Tuning an antibody Fv against a DUF3145 domain-containing protein

This site posed a problem of mixed chemistry. The target, a DUF3145 domain-containing protein from Actinomycetes, offered a surface rich in carboxylates but interrupted by arginines and hydrophobic patches. Burying a charge costs hydration, so a binder had to supply polar partners while still fitting the nonpolar parts.

Target sequence: MQRRSTQGVVFVHACPKALCQHVDWALERVIGAPVSLSWAEQPAQHGAYRAEVAWTGATGTGAKLVAALKAWPMLRFEVTEEPSQGSDGERMMYVPGHGVFRAPMSANGDLMVSEQQLRHLAATSGSGESFRHGLDALLGAAWDDDLEVYRHAGDGAPISWLHQVV

Starting Fv: VH: EVQLVQSGAEVKKPGESLKISCKGSGYIFTDSAIGWVRQMPGKGLEWMGVIYLRYSITRYSPSFQGQVTISADKSISTAYLQWSSLKASDTAMYYCARTRLRHSPYFYPFQFDVWGKGTTVTVSS VL: QSVLTQPPSASGTPGQRVTISCSGSSSNINIIFVYWYQQLPGTAPKLFIYRNNNRASGVPDRFSGSKSGTSASLAISGLRSEDEADYYCAALLSQPRTLVFGTGTKVTVL

This is the structural model for those sequences.
């Protein structure tokens, strides 16, 4: 199948100031166009900055963006790739200590779980609670739970309550 | 099956308080955000703000900051929009709308895929 | 001041193509995603287009969205009488993240 053009977003939630320019260059190399992000302070992490950018590129560019950014293991970031003809979209998250989460993404933005994964989970779960826990793991709950404070603090949430609940 | 049910029309006088409601059903309420949108008579849509329901985080449009309070009671899957002192200029239709947040790239608080039918608020002396 | 400007009206006969523009009013608007809502008279808005060019469930394929920089458009190909409504664009701004609705366009089918 011939690769198709698609689009997506990169959210860098936490990046040390010294690396911001390097992240710009890394994104530029993958996207193939100049990148100069508007970095703003990340209230959730002292000395860290956040930025976002929309991108257009060939199918598979999302994974290349993740590969480029994960070279800095202290970053927190998310990458999405919209579906294209013949290919699902993808949602990817990186968190220190958890590494990379990847899952196929529908046009609505829903994560998809395969029939095989569901059958395996059902066969190995001893209770409804065990099943719900396993489902959350397949859907990236550990990454979402970590990133939640960064997502909201960057939008101006009071940082004190976020640290209390996360 | 997914629904947002808003409270009924209100007729008030200037200076009175008001709290209108938006009850969600048919989905996991705390996996979402509820946005509030004003439409004055014969005018367009104005985003007022949003509540992210997992931790009850609120955000307001700059135009509405300090003018209203957005809140929720998660135990009954209900979001609220509240005025402490109504003005005649608050006469409008008020919609609540849902955004799904979980499993999307960094929440889409603006992809309102389900809307309430609206609550008409009339403020006159 | 961030404003998304739309033409106040647009019209066409059945079968024609109608295009509605949506433009930022300031060069400092960082528009990442554009959304489009249809509002039939006396009803709540309904999501038609999300994230620039994706059609919401149940929306006919004669509706299409596009975005270029701080401008976006909604196209209705093969206009039908049921398309007569108000149409609003909306954009997610960044820093702070906030929603801005466009000024609205009334589409009339002649």

All structures and outcomes here reflect how a prediction model saw the interface, and none was measured in a lab. Numbering runs sequentially along each chain, without an antibody scheme. Binder residues are marked heavy or light, and all others belong to the target. A script chose the mutations, applying them to the best design so far, called the parent.

Relative to the starting parent, heavy Tyr106→Ser + light Phe33→Ile + light Arg97→Trp made the predicted interaction far weaker. Heavy Tyr106 had lain against Phe11, His13 and Arg151 and hydrogen-bonded to Asp155. Light Phe33 had covered Val9, and light Arg97 had formed salt bridges with Glu52 and Asp155. The mutant could not be placed reliably on the target, so its contacts could not apportion the blame.

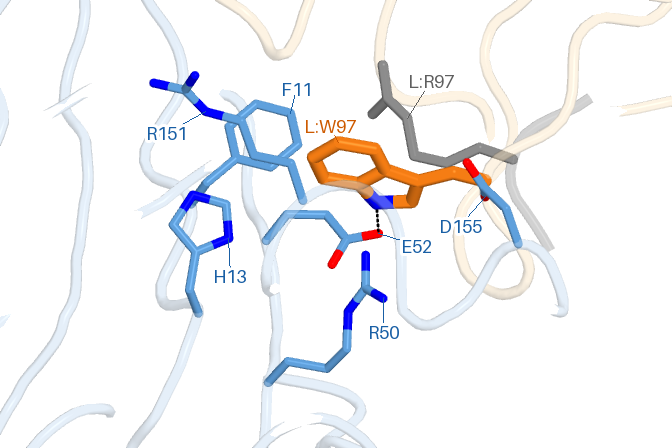
Light Arg97→Trp near target Phe11, Glu52 and Asp155, with the old side chain gray, the new one orange and target residues blue. Throughout, dashed lines are the polar contacts of just the one model drawn; the discussion ignores those that don't recur across predictions.

The binder was changed by light Ile32→Leu, and predicted binding improved. Isoleucine in this CDR-L1 position had rested on Glu52, whereas leucine reached Val53 too. Moving the branch farther from the backbone probably suited the strand's surface. Light Gln95 also gained a hydrogen bond to the Arg50 backbone, while light Asn54 lost one to Glu82. This became the parent.

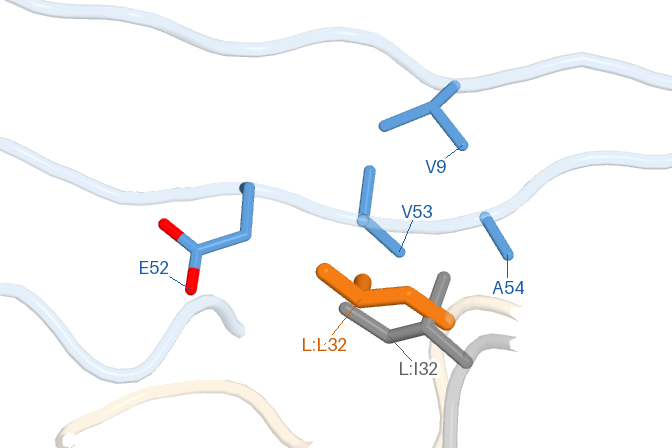
Light Ile32→Leu beside target Val9, Glu52, Val53 and Ala54.

With heavy Tyr106→Glu + heavy Phe107→Arg + light Arg97→Ile in place, the Fv was predicted to bind more loosely. Heavy Glu106 gave up the tyrosine's contact with Phe11 and found no lasting replacement, and heavy position 107 swapped Val9 for Arg151, a like charge. Light Ile97 touched Glu52 and Asp155. It removed the old arginine's close approach to Arg50, but also its salt bridge to Asp155. Any of these changes could have contributed, and the parent stayed.

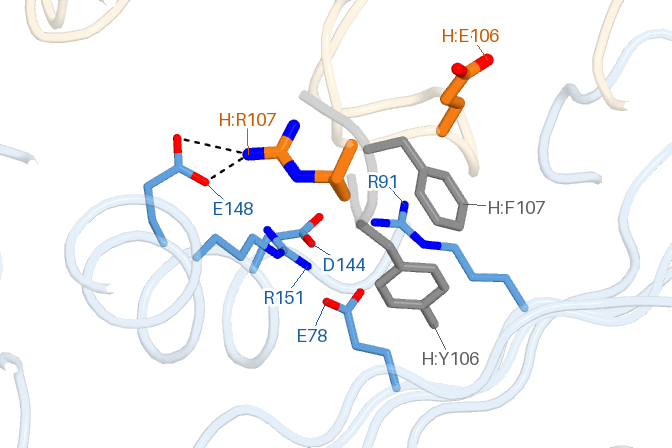
Heavy Phe107→Arg + heavy Tyr106→Glu near target Glu148 and Arg151, with the old binder overlaid on the new pose.

Compared with the parent, light Arg51→Gly weakened the modelled interaction. This CDR-L2 arginine had leaned on Glu82, paired with its charge and hydrogen-bonded to the Ala107 backbone. Glycine kept only a main-chain hydrogen bond to Gln7. Because the mutation came alone, it was good evidence for a long, positive side chain that could span both target loops.

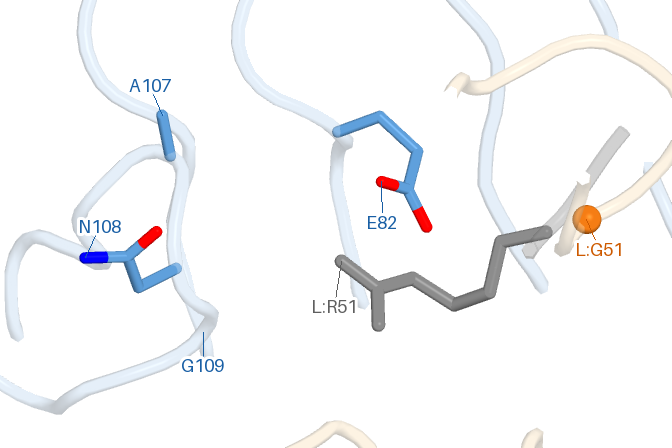
Light Arg51→Gly near target Glu82, Ala107, Asn108 and Gly109.

Heavy Phe107→Trp came next, with essentially no net effect on predicted binding. Phenylalanine had touched Val9, while the larger indole lay against Phe11, Glu78 and Thr80. This CDR-H3 position apparently had room for either ring, but the broader contact brought no clear benefit, and the parent was kept.

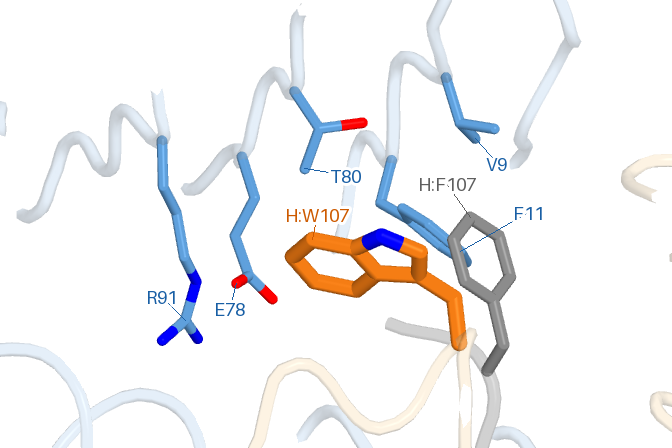
Heavy Phe107→Trp among target Val9, Phe11, Glu78, Thr80 and Arg91.

Once light Ser94→Arg was introduced, the binder was expected to hold the target less tightly. The CDR-L3 serine had sat against Glu52, yet arginine made no salt bridge there, or any persistent contact. The pose shifted, parting light Leu32 from Glu52 and light Gln95 from Arg50. The long side chain probably fitted poorly despite its complementary charge.

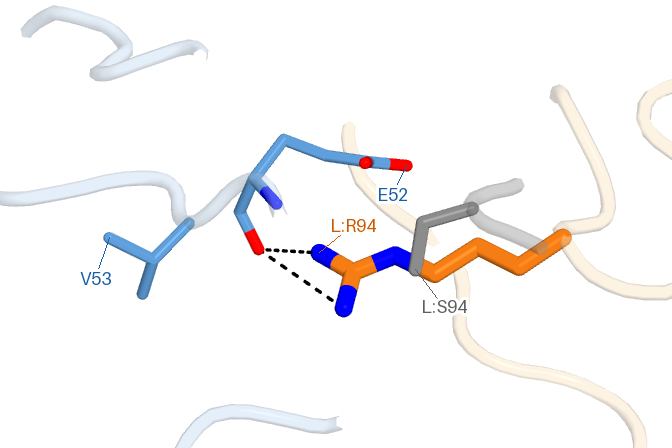
Light Ser94→Arg beside target Glu52 and Val53.

Against the parent, heavy Arg59→Ile left the predicted interaction about as strong. The CDR-H2 arginine had contacted Asp155 and hydrogen-bonded to its backbone. Isoleucine lost that bond but rested on Asp155 and Ala157, while heavy Tyr55 gained a hydrogen bond to Asp145 and heavy Ile57 reached Glu148. These changes may have balanced out, and arginine was retained.

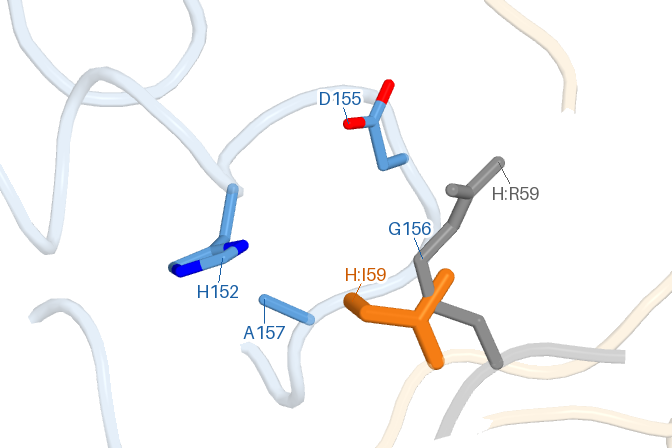
Heavy Arg59→Ile near target His152, Asp155 and Ala157.

The next design carried heavy His103→Arg + light Tyr50→Leu, which enhanced predicted binding. The CDR-H3 histidine had only grazed Gly109, and arginine instead brushed Asp136, Ala141 and Glu148. Even loosely placed, a positive charge plausibly suited that acidic helical region. In the framework, light position 50 traded a hydrogen bond to the Ala107 backbone for packing against Asn108, and light Asn54 regained its bond to Glu82. Neither mutation was tested alone, and both passed into the new parent.

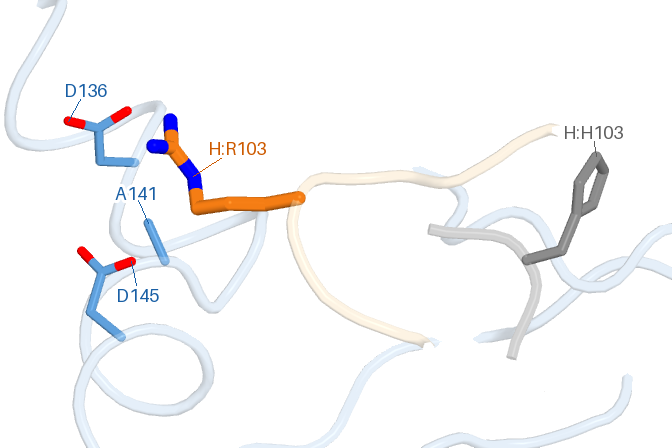
Heavy His103→Arg near target Asp136, Ala141 and Asp145, with the old binder overlaid on the new pose.

With heavy Arg59→His + light Arg51→Gln + light Asn52→Thr, the modelled grip loosened. Heavy His59 still bonded to the Asp155 backbone and added His152, though it lost a salt bridge that the arginine made to Asp155 in this parent. Light Gln51 held neither Glu82 nor Ala107, and light Thr52 lost the asparagine's hydrogen bond to Gln7. The earlier single mutations made light position 51 a likelier cause than heavy position 59, though light Thr52 could also have mattered.

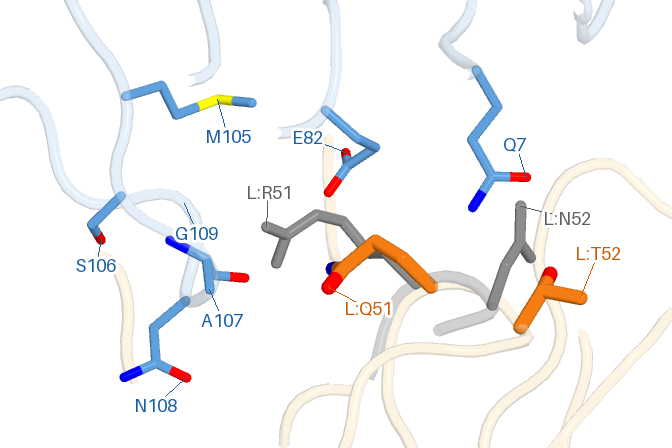
Light Arg51→Gln + light Asn52→Thr near target Gln7, Glu82 and Ala107.

Relative to the parent, heavy Asp113→Ala + light Asn54→Lys + light Ser57→Thr strengthened the predicted interaction. Light Lys54 replaced a neutral hydrogen bond to Glu82 with a salt bridge and lay against Pro83 instead of Ala107. Light Thr57 hydrogen-bonded to Asn108, where serine had made no regular contact. Heavy position 113 had no stable target contact either way, although removing a negative charge may have helped near an acidic surface. Heavy Arg100 and heavy Arg102 also engaged Asn108 and Gly109, while light Arg97 lost its salt bridge to Asp155. All three mutations were carried forward, with the credit unresolved.

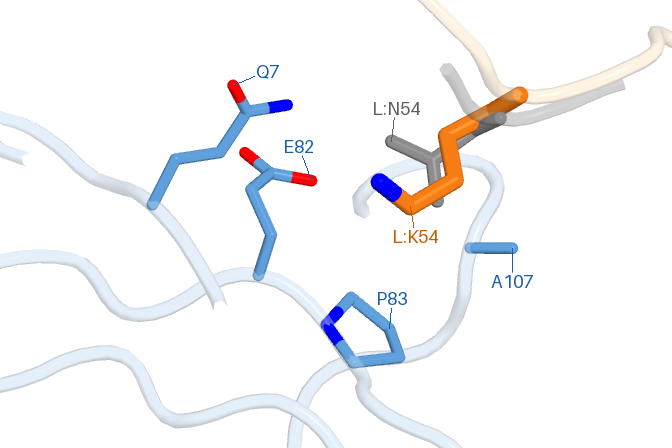
Light Asn54→Lys near target Glu82, Pro83 and Ala107.

The binder was then altered by light Arg51→Pro + light Lys54→Ser, and predicted binding suffered badly. Both salt bridges to Glu82 disappeared, leaving proline just skimming Gln7 and serine just skimming Ala107. Farther away, heavy Arg103 lost the salt bridge it had by then formed with Asp136. Stripping the positive charges around Glu82 was a plausible cause, and proline may also have distorted the loop.

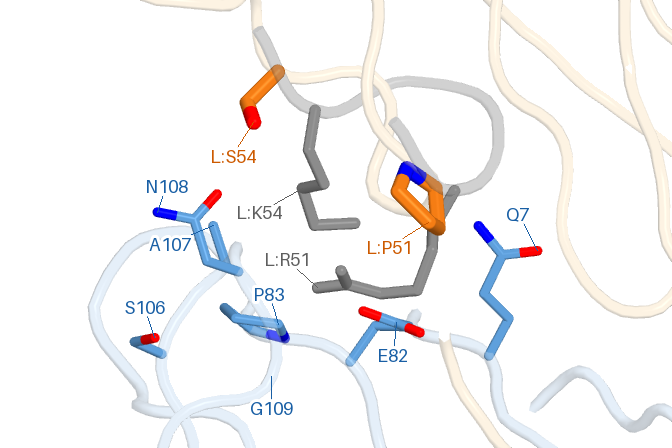
Light Arg51→Pro + light Lys54→Ser near target Gln7, Glu82, Pro83 and Ala107.

Given heavy Arg100→Glu + light Arg51→Leu, the Fv was predicted to bind much more loosely. Heavy Arg100 had paired with Asp110 and packed against Asn108, whereas glutamate, sharing the charge of Asp110, kept only a faint touch on Asn108. Light Leu51 still lay against Glu82 but could provide neither the salt bridge nor the bond to Ala107. Bulk apparently did not substitute for arginine's polar end, although the two losses could not be separated.

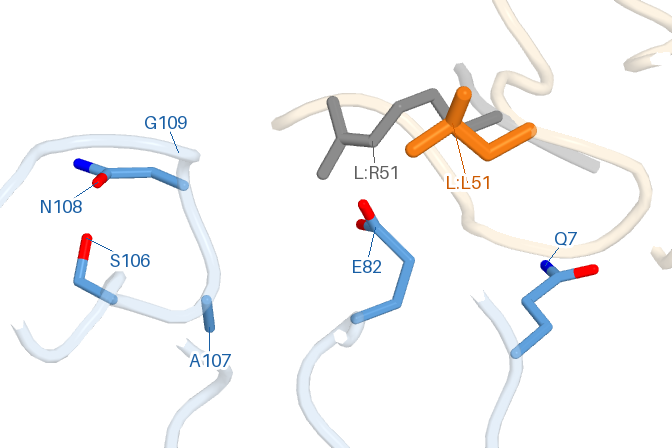
Light Arg51→Leu near target Gln7, Glu82 and Ala107.

Compared with the parent, heavy Tyr106→Asp + light Leu50→Met gave a weaker computed interaction. Light Met50 covered Asn108 as leucine had. Heavy Asp106, however, lost the tyrosine's packing against Phe11, Arg151, His152 and Asp155, along with its hydrogen bond to Asp155. The missing ring was the likelier cause, consistent with the designs containing serine or glutamate there.

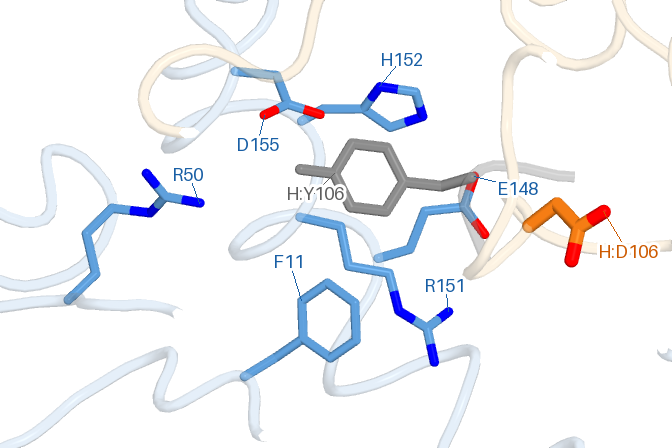
Heavy Tyr106→Asp among target Phe11, Arg151, His152 and Asp155.

Heavy Tyr52→Phe + heavy Tyr108→Asp + light Ser94→Arg brought a large impairment in predicted binding. Heavy Phe52 preserved the contact with His152. Heavy Tyr108 had hydrogen-bonded to Glu82 and covered Met105 and Gly109, but aspartate held none of them and may have been repelled by Glu82. Light Arg94 touched Glu52 this time, yet lost the serine's hydrogen bond without forming a salt bridge, and light Leu32 again came away. The latter two mutations looked the more costly.

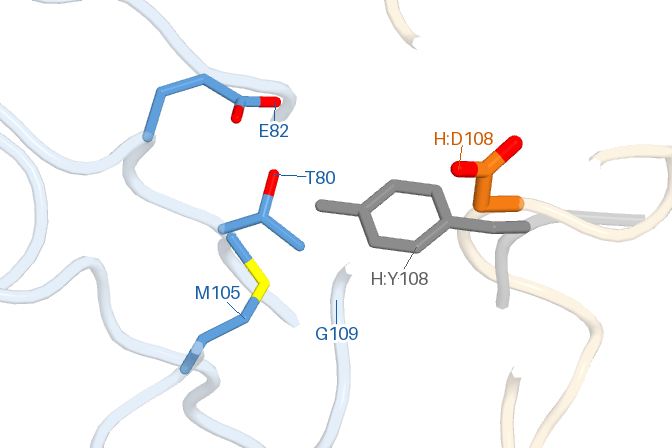
Heavy Tyr108→Asp near target Thr80, Glu82, Met105 and Gly109.

With heavy Arg100→His + light Pro96→Leu, the binder was expected to bind less tightly. Histidine stayed against Asn108 but, being mostly neutral, offered Asp110 a hydrogen bond in place of a salt bridge. Light Leu96 lost the proline's contact with Asp155, and heavy Tyr106 also let go of that residue. Either mutation could have been responsible, and the parent stood.

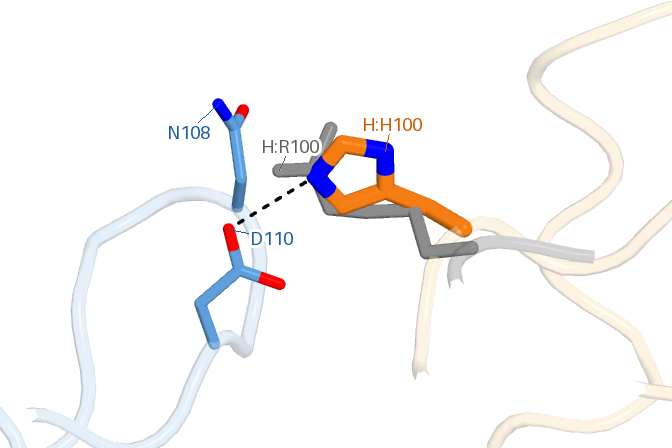
Heavy Arg100→His beside target Asn108 and Asp110.

The best design overall combined heavy His103→Arg + heavy Asp113→Ala + light Ile32→Leu + light Tyr50→Leu + light Asn54→Lys + light Ser57→Thr. It was predicted to bind far better than the start, with a confidently modelled interface.

Final Fv: VH: EVQLVQSGAEVKKPGESLKISCKGSGYIFTDSAIGWVRQMPGKGLEWMGVIYLRYSITRYSPSFQGQVTISADKSISTAYLQWSSLKASDTAMYYCARTRLRRSPYFYPFQFAVWGKGTTVTVSS VL: QSVLTQPPSASGTPGQRVTISCSGSSSNINILFVYWYQQLPGTAPKLFILRNNKRATGVPDRFSGSKSGTSASLAISGLRSEDEADYYCAALLSQPRTLVFGTGTKVTVL

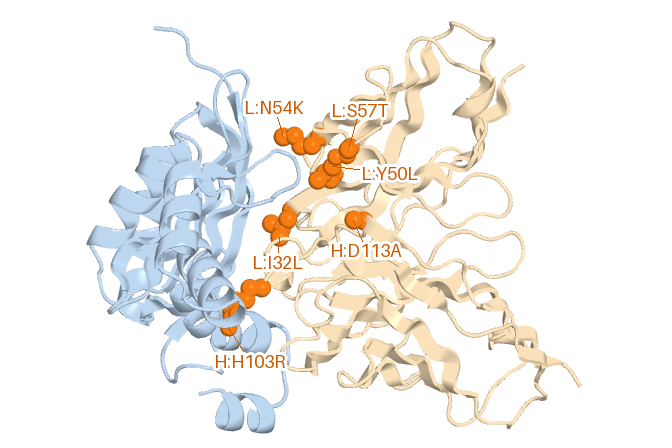
The final complex, with the target pale blue, the binder pale orange and side chains that differ from the start as orange spheres.

The predictions favored positive side chains that actually reached the target's carboxylates: light Arg51 and light Lys54 at Glu82, heavy Arg100 at Asp110, heavy Arg103 at Asp136 and Asp145, and light Arg97 at Glu52. Of these, only light Arg51 was tested alone. They also favored tyrosines, which both pack and hydrogen-bond, at heavy 106 beside Phe11 and Asp155 and at heavy 108 beside Met105 and Glu82. Leucine suited light 32, and the best design had leucine at light 50 and threonine at light 57 against Asn108. Heavy 107 accepted phenylalanine or tryptophan, and heavy 59 arginine or isoleucine. The changes to avoid, on these predictions, were acidic residues at heavy 100, 106 or 108, loss of the arginine at light 51, and arginine in place of the small serine at light 94.